# Shaping a nanobody against an HPr domain

A leucine on a helix of the target, an HPr domain-containing protein from Planctomycetota, sits amid several nanobody side chains, with polar residues close by. All structures and binding changes here are a computational model's predictions, not observations.

Target: MEQRQLDMSQETLSRKVVVGMRQGLHARPADLLAREARKWQSRIELIAESQRVNGKSILEVLTLAAEAGTRLVIEATGPDAQEALEAIGHLFERNFNEYENDNKQVF

Starting nanobody: EVQLVESGGGLVQPGGSLRLSCAASGRTSPPIVMGWFRQAPGQEREFVALINSSGSYTDYSDSAKGRFTISRDNAKNTVYLQMNSLKPEDTGVYFCAALLRSGRSQEYWGQGTQVTVSS

This is the structural model for those sequences.
């Protein structure tokens, strides 16, 4: 008789988010997301349809090509998964502060 | 598999310029995106600039905007980073990185080229 413990030993939690920035999940928000994700021990992945990428890698995040309005699922697996999802979700809720920075032009 | 070779680093005074090159060779799968990262001693590697395969999309870190320009030469499979108005805080090893689509995305990194900005 054998027990399959590994499949049930770590929780994977998830949260739905939306890309609200007009430029999409471009390099600045992708970098901020990856930096936030790297603060946590949990594995962080972003999923769009069938594409799954490492949320701690700015290059992989950018391959999602997530435009404004794109719905994503964030998955976190590990001892701090709930806290990680809350922190990363907060970035999306604030649109990575891009609306607050929208007056950078002039030129 | 892809090999990335950086060149063009060196010692330069503040206010000076350098142009880094990253030549990609090996298998023919084109990178989805290529970019530059840098690392000062004792610091985490940080993003500097990226460019997609066609060159139609580029982006920069806040510290690079306005001073650095990433570009590519499709005929040579080479990506460049023109660095102007260099500051001591730009000192570090500059790494080229590429992401290839090959069933699943794979990251490749060069060995780095040293940039030192000092009087």
């Amino acid at each position: 008789m054998e027990q399959r413990q590994l499949d049930m030993s770590q929780e994977t939690l998830s949260r739905k988010v939306v890309v609200g920035m007009r430029q999409g999940l471009h390099a600045r928000p992708a970098d901020l997301l990856a930096r936030e994700a790297r603060k946590w021990q949990s594995r962080i992945e972003l999923i769009a349809e069938s594409q799954r990428v490492n949320g701690k890698s700015i290059l992989e995040v950018l391959t999602l090509a997530a435009e404004a309005g794109t719905r994503l699922v964030i998955e976190a697996t590990g001892p701090d998964a709930q806290e990680a999802l809350e922190a990363i979700g907060h970035l999306f809720e604030r649109n990575f502060n891009e609306y607050e920075n929208d007056n950078k032009q002039v030129f | 598999e892809v090999q990335l070779v950086e060149s063009g680093g060196g010692l330069v005074q503040p206010g000076g310029s350098l142009r880094l090159s990253c030549a990609a060779s090996g298998r023919t799968s084109p990178p989805i995106v290529m970019g530059w990262f840098r690392q000062a001693p004792g610091q985490e590697r940080e993003f500097v600039a990226l460019i997609n395969s066609s060159g139609s999309y580029t982006d920069y870190s806040d510290s690079a905007k306005g001073r650095f320009t990433i570009s590519r030469d499709n005929a040579k499979n080479t990506v460049y980073l023109q660095m102007n108005s260099l500051k001591p805080e730009d000192t570090g090893v500059y790494f080229c990185a590429a992401l290839l689509r090959s069933g699943r995305s794979q990251e490749y990194w060069g060995q780095g080229t040293q940039v030192t900005v000092s009087s």

Numbering runs sequentially along each chain, not by an antibody scheme. The leucine is target L59, which shares its helix with I58, E60, L62 and T63. Binder V33, F37, L99 and E107 surround it, while binder Y57 and D59 hydrogen-bond to the backbone of target A27. Each mutant is built on the running best, initially this starting design.

## I32→L/Y57→E/L99→E

I32→L/Y57→E/L99→E seems to diminish predicted affinity sharply, leaving no reliable pose. Binder I32 originally rests against target T63, Y57 bonds to target A27, and L99 covers target L59, E60 and T63. A glutamate at 99 would bring negative charge beside E60, a plausible but unisolated cause.

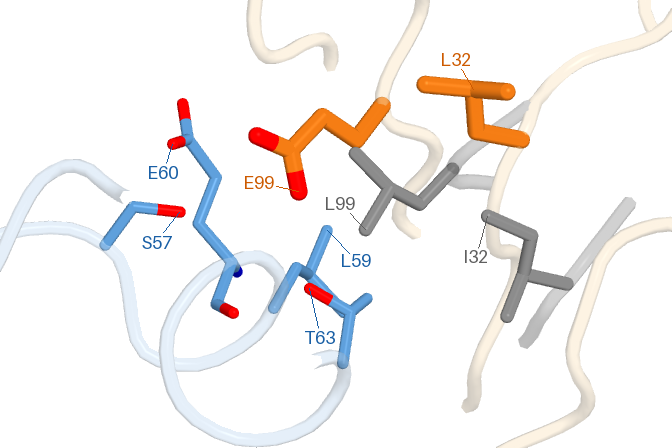
L99→E and I32→L near target S57, L59, E60 and T63, with old side chains gray, new ones orange and target residues blue. Only one of the repeated predictions is pictured each time, with dashes for its possible hydrogen bonds; the text goes by what most predictions agree on, which may be fewer bonds.

## D59→S/S105→D

In simulations, the D59→S/S105→D mutant is predicted to bind less favorably than the running best. Binder D59 hydrogen-bonds to target H26 and the A27 backbone, and serine keeps neither bond. The pose shifts and binder F47 leaves target I58. Position 105 has no lasting contact before or after, so the lost bonds are the likelier explanation.

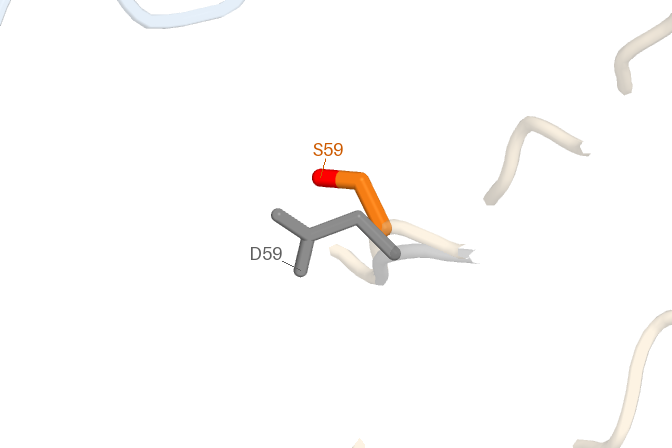
D59→S, with the old binder laid onto the new pose and no target residue near enough to draw.

## L50→I/Y57→R/L99→I

According to the prediction, L50→I/Y57→R/L99→I makes the binder no better or worse at holding the target. Binder I50 adds target L59 to leucine's contact with L62, R57 loses the bond to target A27, and I99 keeps leucine's partners. Gain and loss may cancel, and the starting design stays.

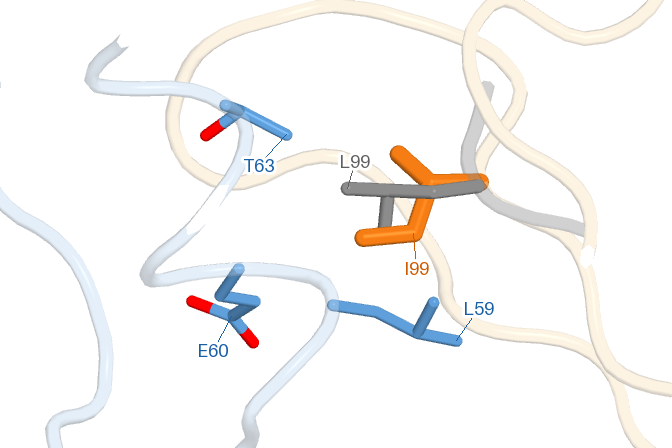
L99→I beside target L59, E60 and T63.

## L50→F/Y57→V/A97→Y

For predicted binding, L50→F/Y57→V/A97→Y is highly detrimental, and no dependable pose emerges. Valine cannot make tyrosine's side-chain hydrogen bond, and rings replace binder L50, against target L62, and A97, which grazes target L59. Crowding is possible, but the replacements cannot be judged separately.

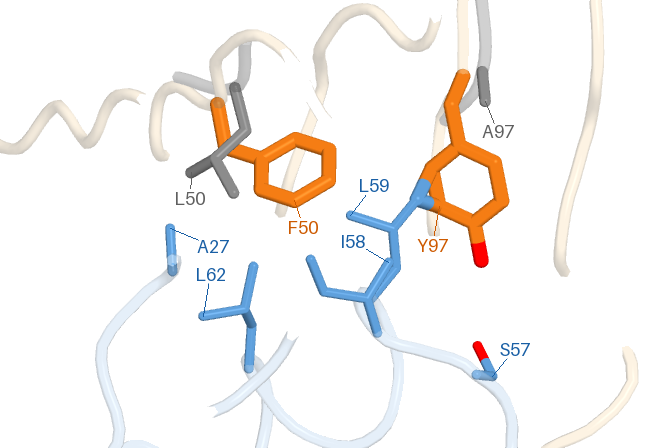
L50→F and A97→Y near target A27, S57, I58, L59 and L62.

## V33→L/E107→Y

V33→L/E107→Y greatly destabilizes the modelled complex, whose pose becomes uncertain. Both original binder residues touch target L59, and E107 also hydrogen-bonds to target S57. Larger side chains may overfill this space while disrupting that bond.

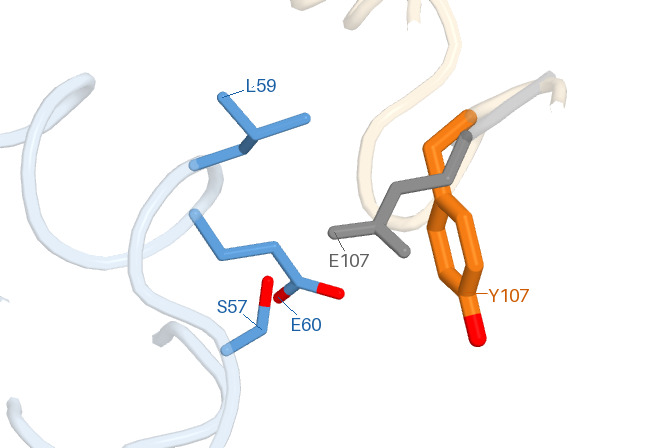
E107→Y, laid onto the earlier design's pose, near target S57, L59 and E60.

## Y57→W/T58→I/S105→L

With Y57→W/T58→I/S105→L, the binder is predicted to outperform the running best, and it takes over that role. Binder W57 trades the bond to target A27 for contact with target L62, a natural partner for a broad ring. Binder L105 now reaches target E60, position 58 stays off the target, and binder R45 gains a hydrogen bond, involving backbone, with target R35. Added nonpolar contact probably helps, though no replacement is isolated.

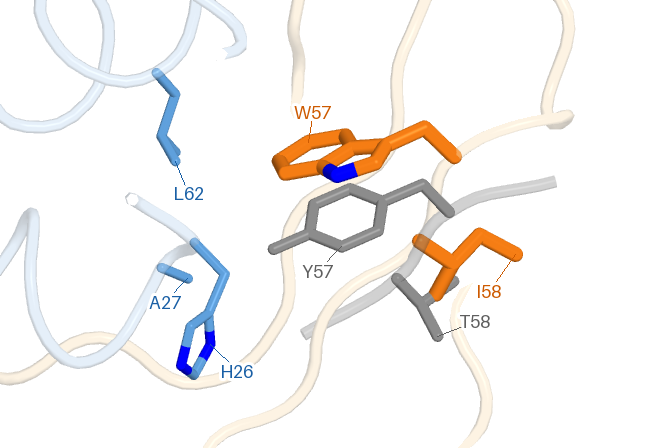
Y57→W and T58→I near target H26, A27 and L62.

## L50→M/W57→F/A98→W

L50→M/W57→F/A98→W seems to leave predicted affinity intact and is not carried forward. Binder M50 still meets target L62, the smaller F57 only skims it, and W98 loses alanine's faint contact with target L59. The model appears to tolerate some variation around L62.

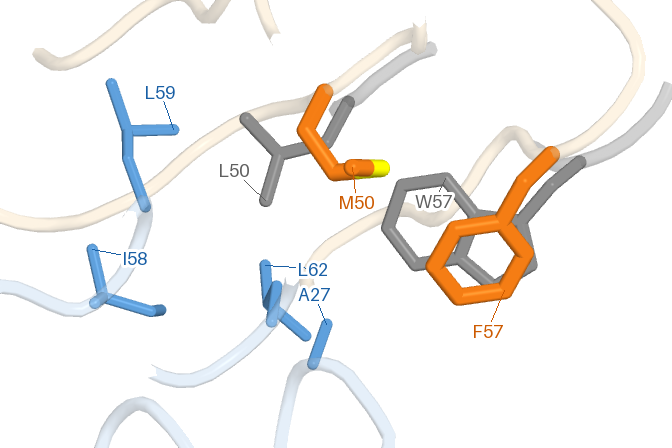
L50→M and W57→F near target A27, I58, L59 and L62.

## V33→P/D59→G/E107→Q

In simulations, the V33→P/D59→G/E107→Q mutant is predicted to bind far less favorably than the running best, with no trustworthy pose. It alters both binder carboxylates that bond to the target, D59 at H26 and A27, and E107 at S57. Proline also constrains the backbone where valine brushes target L59. Any of these could contribute.

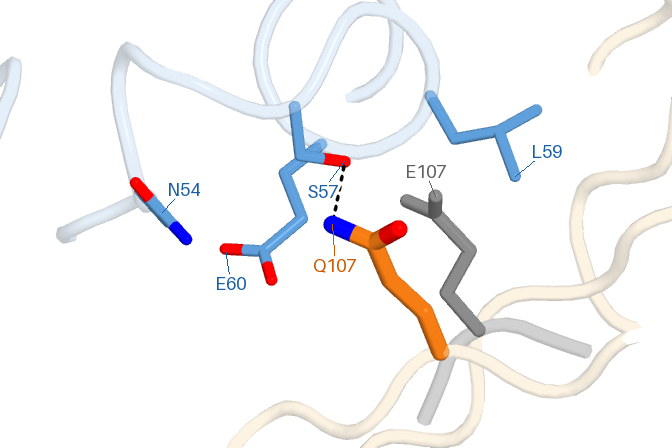
E107→Q near target N54, S57, L59 and E60.

## E107→T

According to the prediction, E107→T makes the binder worse at holding the target. Glutamate bonds to target S57 and lies against L59, whereas threonine only grazes them. This lone replacement suggests that glutamate's reach and hydrogen bond outweigh any repulsion from nearby target E60.

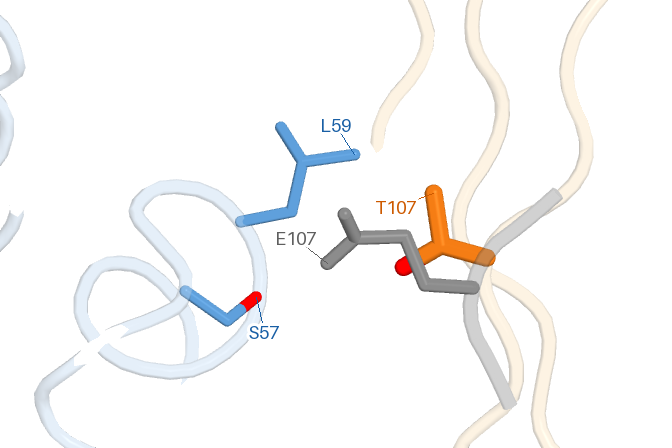
E107→T beside target S57 and L59.

## D59→E/L105→P/E107→N

For computed binding, D59→E/L105→P/E107→N is severely detrimental, and the model cannot place the binder reliably. Binder position 59 keeps its charge but lengthens, 107 shortens and loses its charge, and proline replaces the leucine against target E60. Hydrogen bonds need precise geometry, so those to target H26, A27 and S57 may be disrupted.

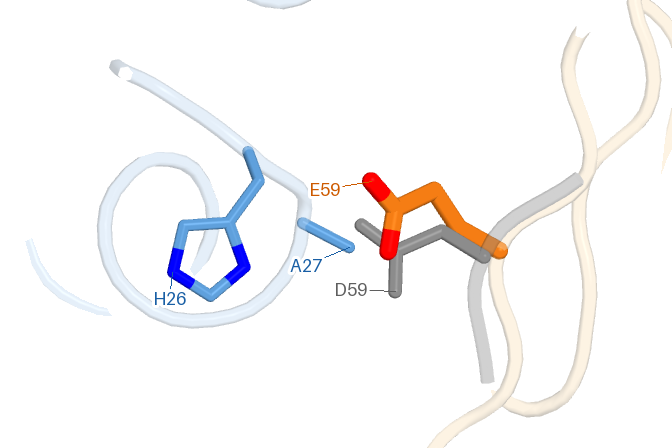
D59→E near target H26 and A27.

## V33→I/M34→N/S102→G

V33→I/M34→N/S102→G stabilizes the modelled complex and becomes the running best. Binder I33 settles against target L59, which valine by now only brushes, while positions 34 and 102 make no lasting contact. Isoleucine's extra carbon may improve the fit, although the other replacements could act indirectly. The gain comes despite binder D59 losing its bond to target H26.

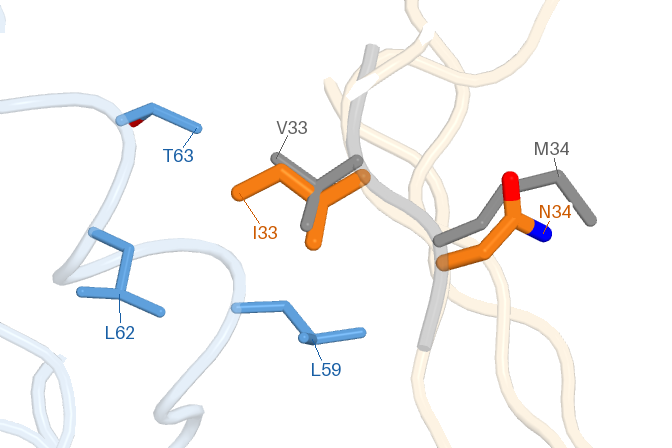
V33→I and M34→N near target L59, L62 and T63.

## L50→W/D59→Y

With L50→W/D59→Y, the binder is predicted to underperform the running best badly, without a credible pose. Binder L50 lightly touches target A27, I58, L59 and L62, and D59 bonds to the A27 backbone. Two bulky rings may not fit here together, and the aspartate's bond is sacrificed too.

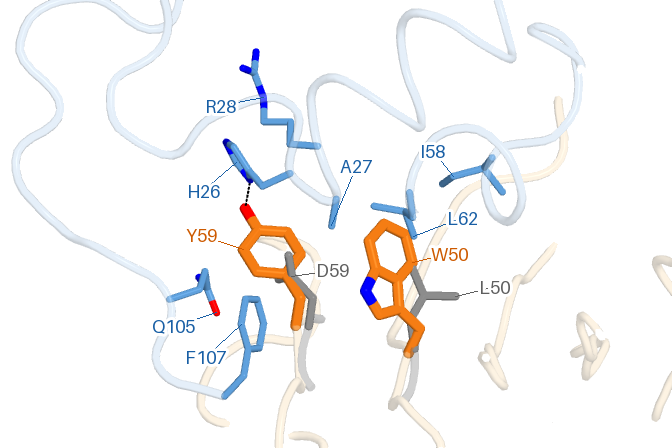
L50→W and D59→Y near target H26, A27, R28, I58 and L62.

## L99→P/E107→R

L99→P/E107→R seems to diminish predicted affinity greatly. The binder adopts a different pose, with P99 against target Q51 and T63 instead of L59 and E60. Binder R107 forms a salt bridge with target E60 but gives up S57 and L59. An attractive charge pair apparently cannot make up for the original arrangement.

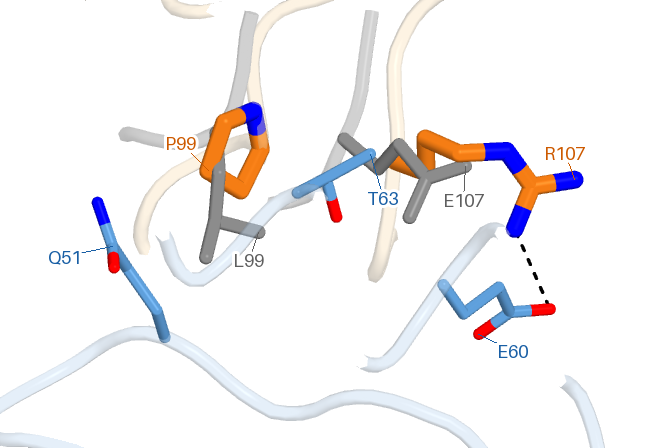
L99→P and E107→R near target Q51, E60 and T63, with the old binder laid onto the new pose.

## I32→L/S53→G

In simulations, the I32→L/S53→G mutant is predicted to bind more favorably than the running best, and it replaces that design. Binder position 32 grazes target T63 before and after, and 53 stays off the target, so contacts do not explain the gain. It does suggest that I32→L was not the main trouble in the first mutant.

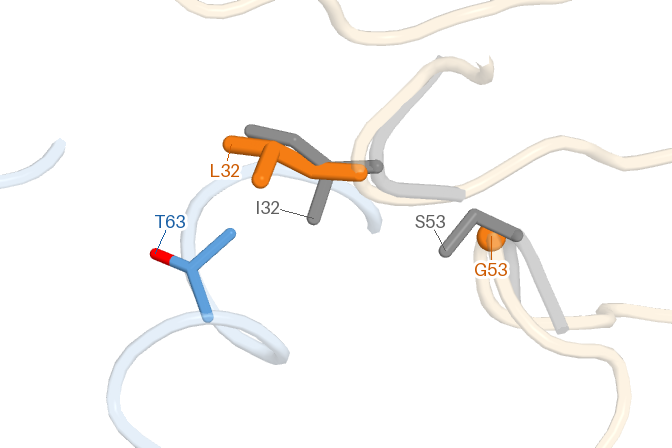
I32→L and S53→G near target T63.

## L32→H

According to the prediction, L32→H makes the binder worse at holding the target. Histidine actually makes fuller contact with target T63 than leucine does. The contacts leave the loss unexplained, and they show that touching more need not mean a better predicted fit.

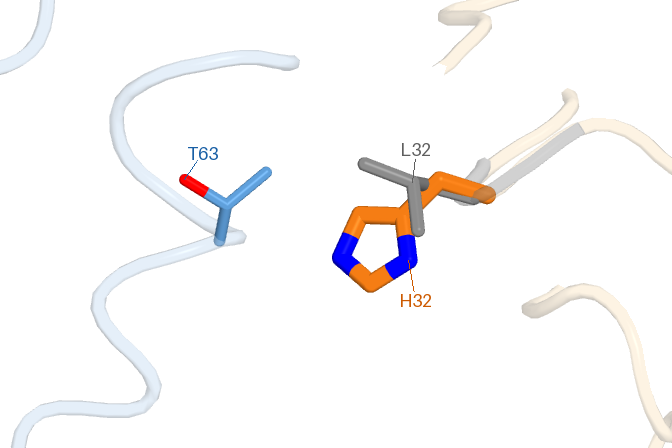
L32→H beside target T63.

## L32→D/L50→G/D59→F

For predicted binding, L32→D/L50→G/D59→F is neutral, so the running best stays. Binder D32 and G50 lose their light contacts, and F59 swaps the bond to target A27 for contact with L62. Binder F47 moves from target D31 to L62, W57 moves from L62 to A65, and I33 gains T63. Glycine may make room for the ring, letting nonpolar contact compensate for the lost bond.

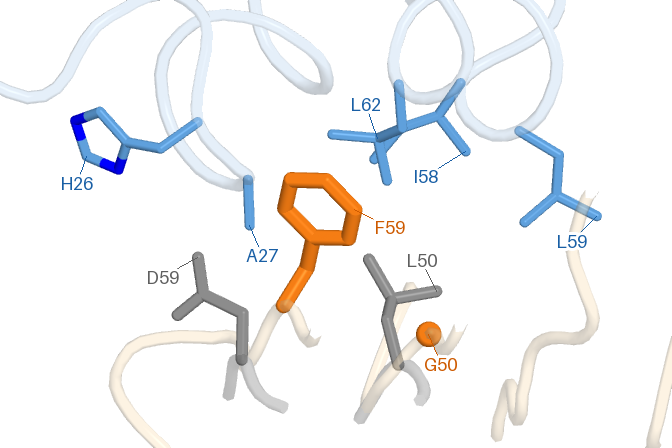
D59→F and L50→G near target H26, A27, I58, L59 and L62.

## L50→F

L50→F stabilizes the modelled complex and is carried forward. Phenylalanine sits firmly against target A27 and L62, where leucine makes only glancing contact. Binder L32 closes on target T63 and W57 gains A65, while binder E44 loses a salt bridge with target R35 and F47 leaves D31. The ring probably fills spare room, so its earlier poor showing may reflect Y57→V, A97→Y or the different background.

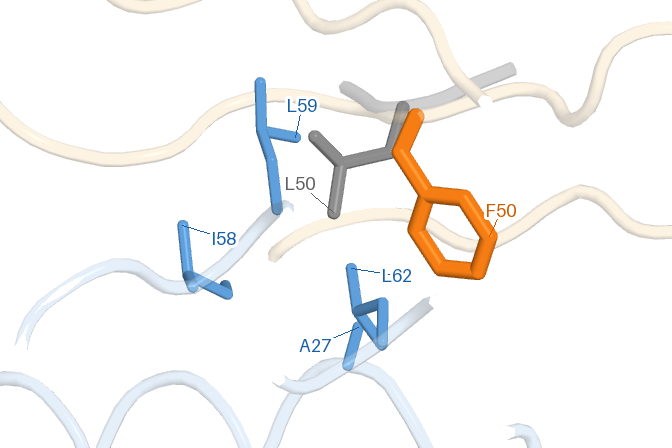
L50→F near target A27, I58, L59 and L62.

## L32→N/G35→I/D59→R

With L32→N/G35→I/D59→R, the binder is predicted to fall far below the running best, and its pose is unresolved. Asparagine replaces the leucine against target T63, and isoleucine adds bulk where binder G35 skims target L59. Arginine reverses the charge of binder D59, which at this stage bonds to both target H26 and A27. Their separate effects are unknown.

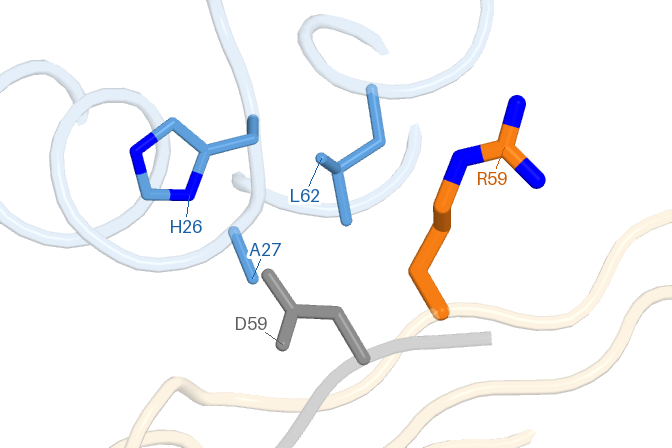
D59→R near target H26, A27 and L62.

## What the predictions favor

The best design overall is the mutant made by L50→F alone on its predecessor. It is predicted to bind far better than the start, with a confidently modelled interface.

Final nanobody: EVQLVESGGGLVQPGGSLRLSCAASGRTSPPLINGWFRQAPGQEREFVAFINGSGSWIDYSDSAKGRFTISRDNAKNTVYLQMNSLKPEDTGVYFCAALLRGGRLQEYWGQGTQVTVSS

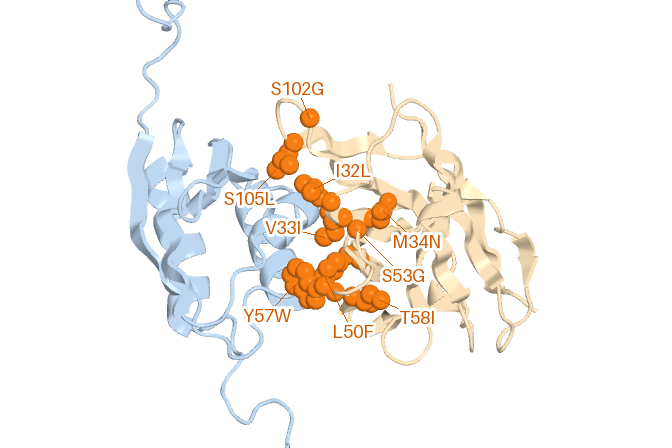
The final complex, with the target pale blue, the binder pale orange and side chains that differ from the start as orange spheres.

The predictions favor nonpolar coverage of the target's I58-to-T63 helix. Binder F37 and F47 cover target I58, with F37 also meeting L59. Aromatic F50 and W57 lie against target L62, extending to A27 and A65 respectively. Aliphatic L32 and I33 meet target T63, L99 spans L59, E60 and T63, and L105 adds contact with E60. Among the replacements retained, only F50 is tested alone.

Two binder carboxylates supply the polar contacts: E107 for target S57, and D59 for target H26 and the A27 backbone. Every mutant that replaces E107 fares worse in the model, and D59 is replaced without loss only by phenylalanine, alongside G50 and D32.

The predictions argue against histidine at binder position 32 and against trading E107 for a salt bridge to target E60. More tentatively, since the evidence comes from combined replacements, they discourage charge or proline at 99, bulk at 35 or 97, and large rings at both 50 and 59.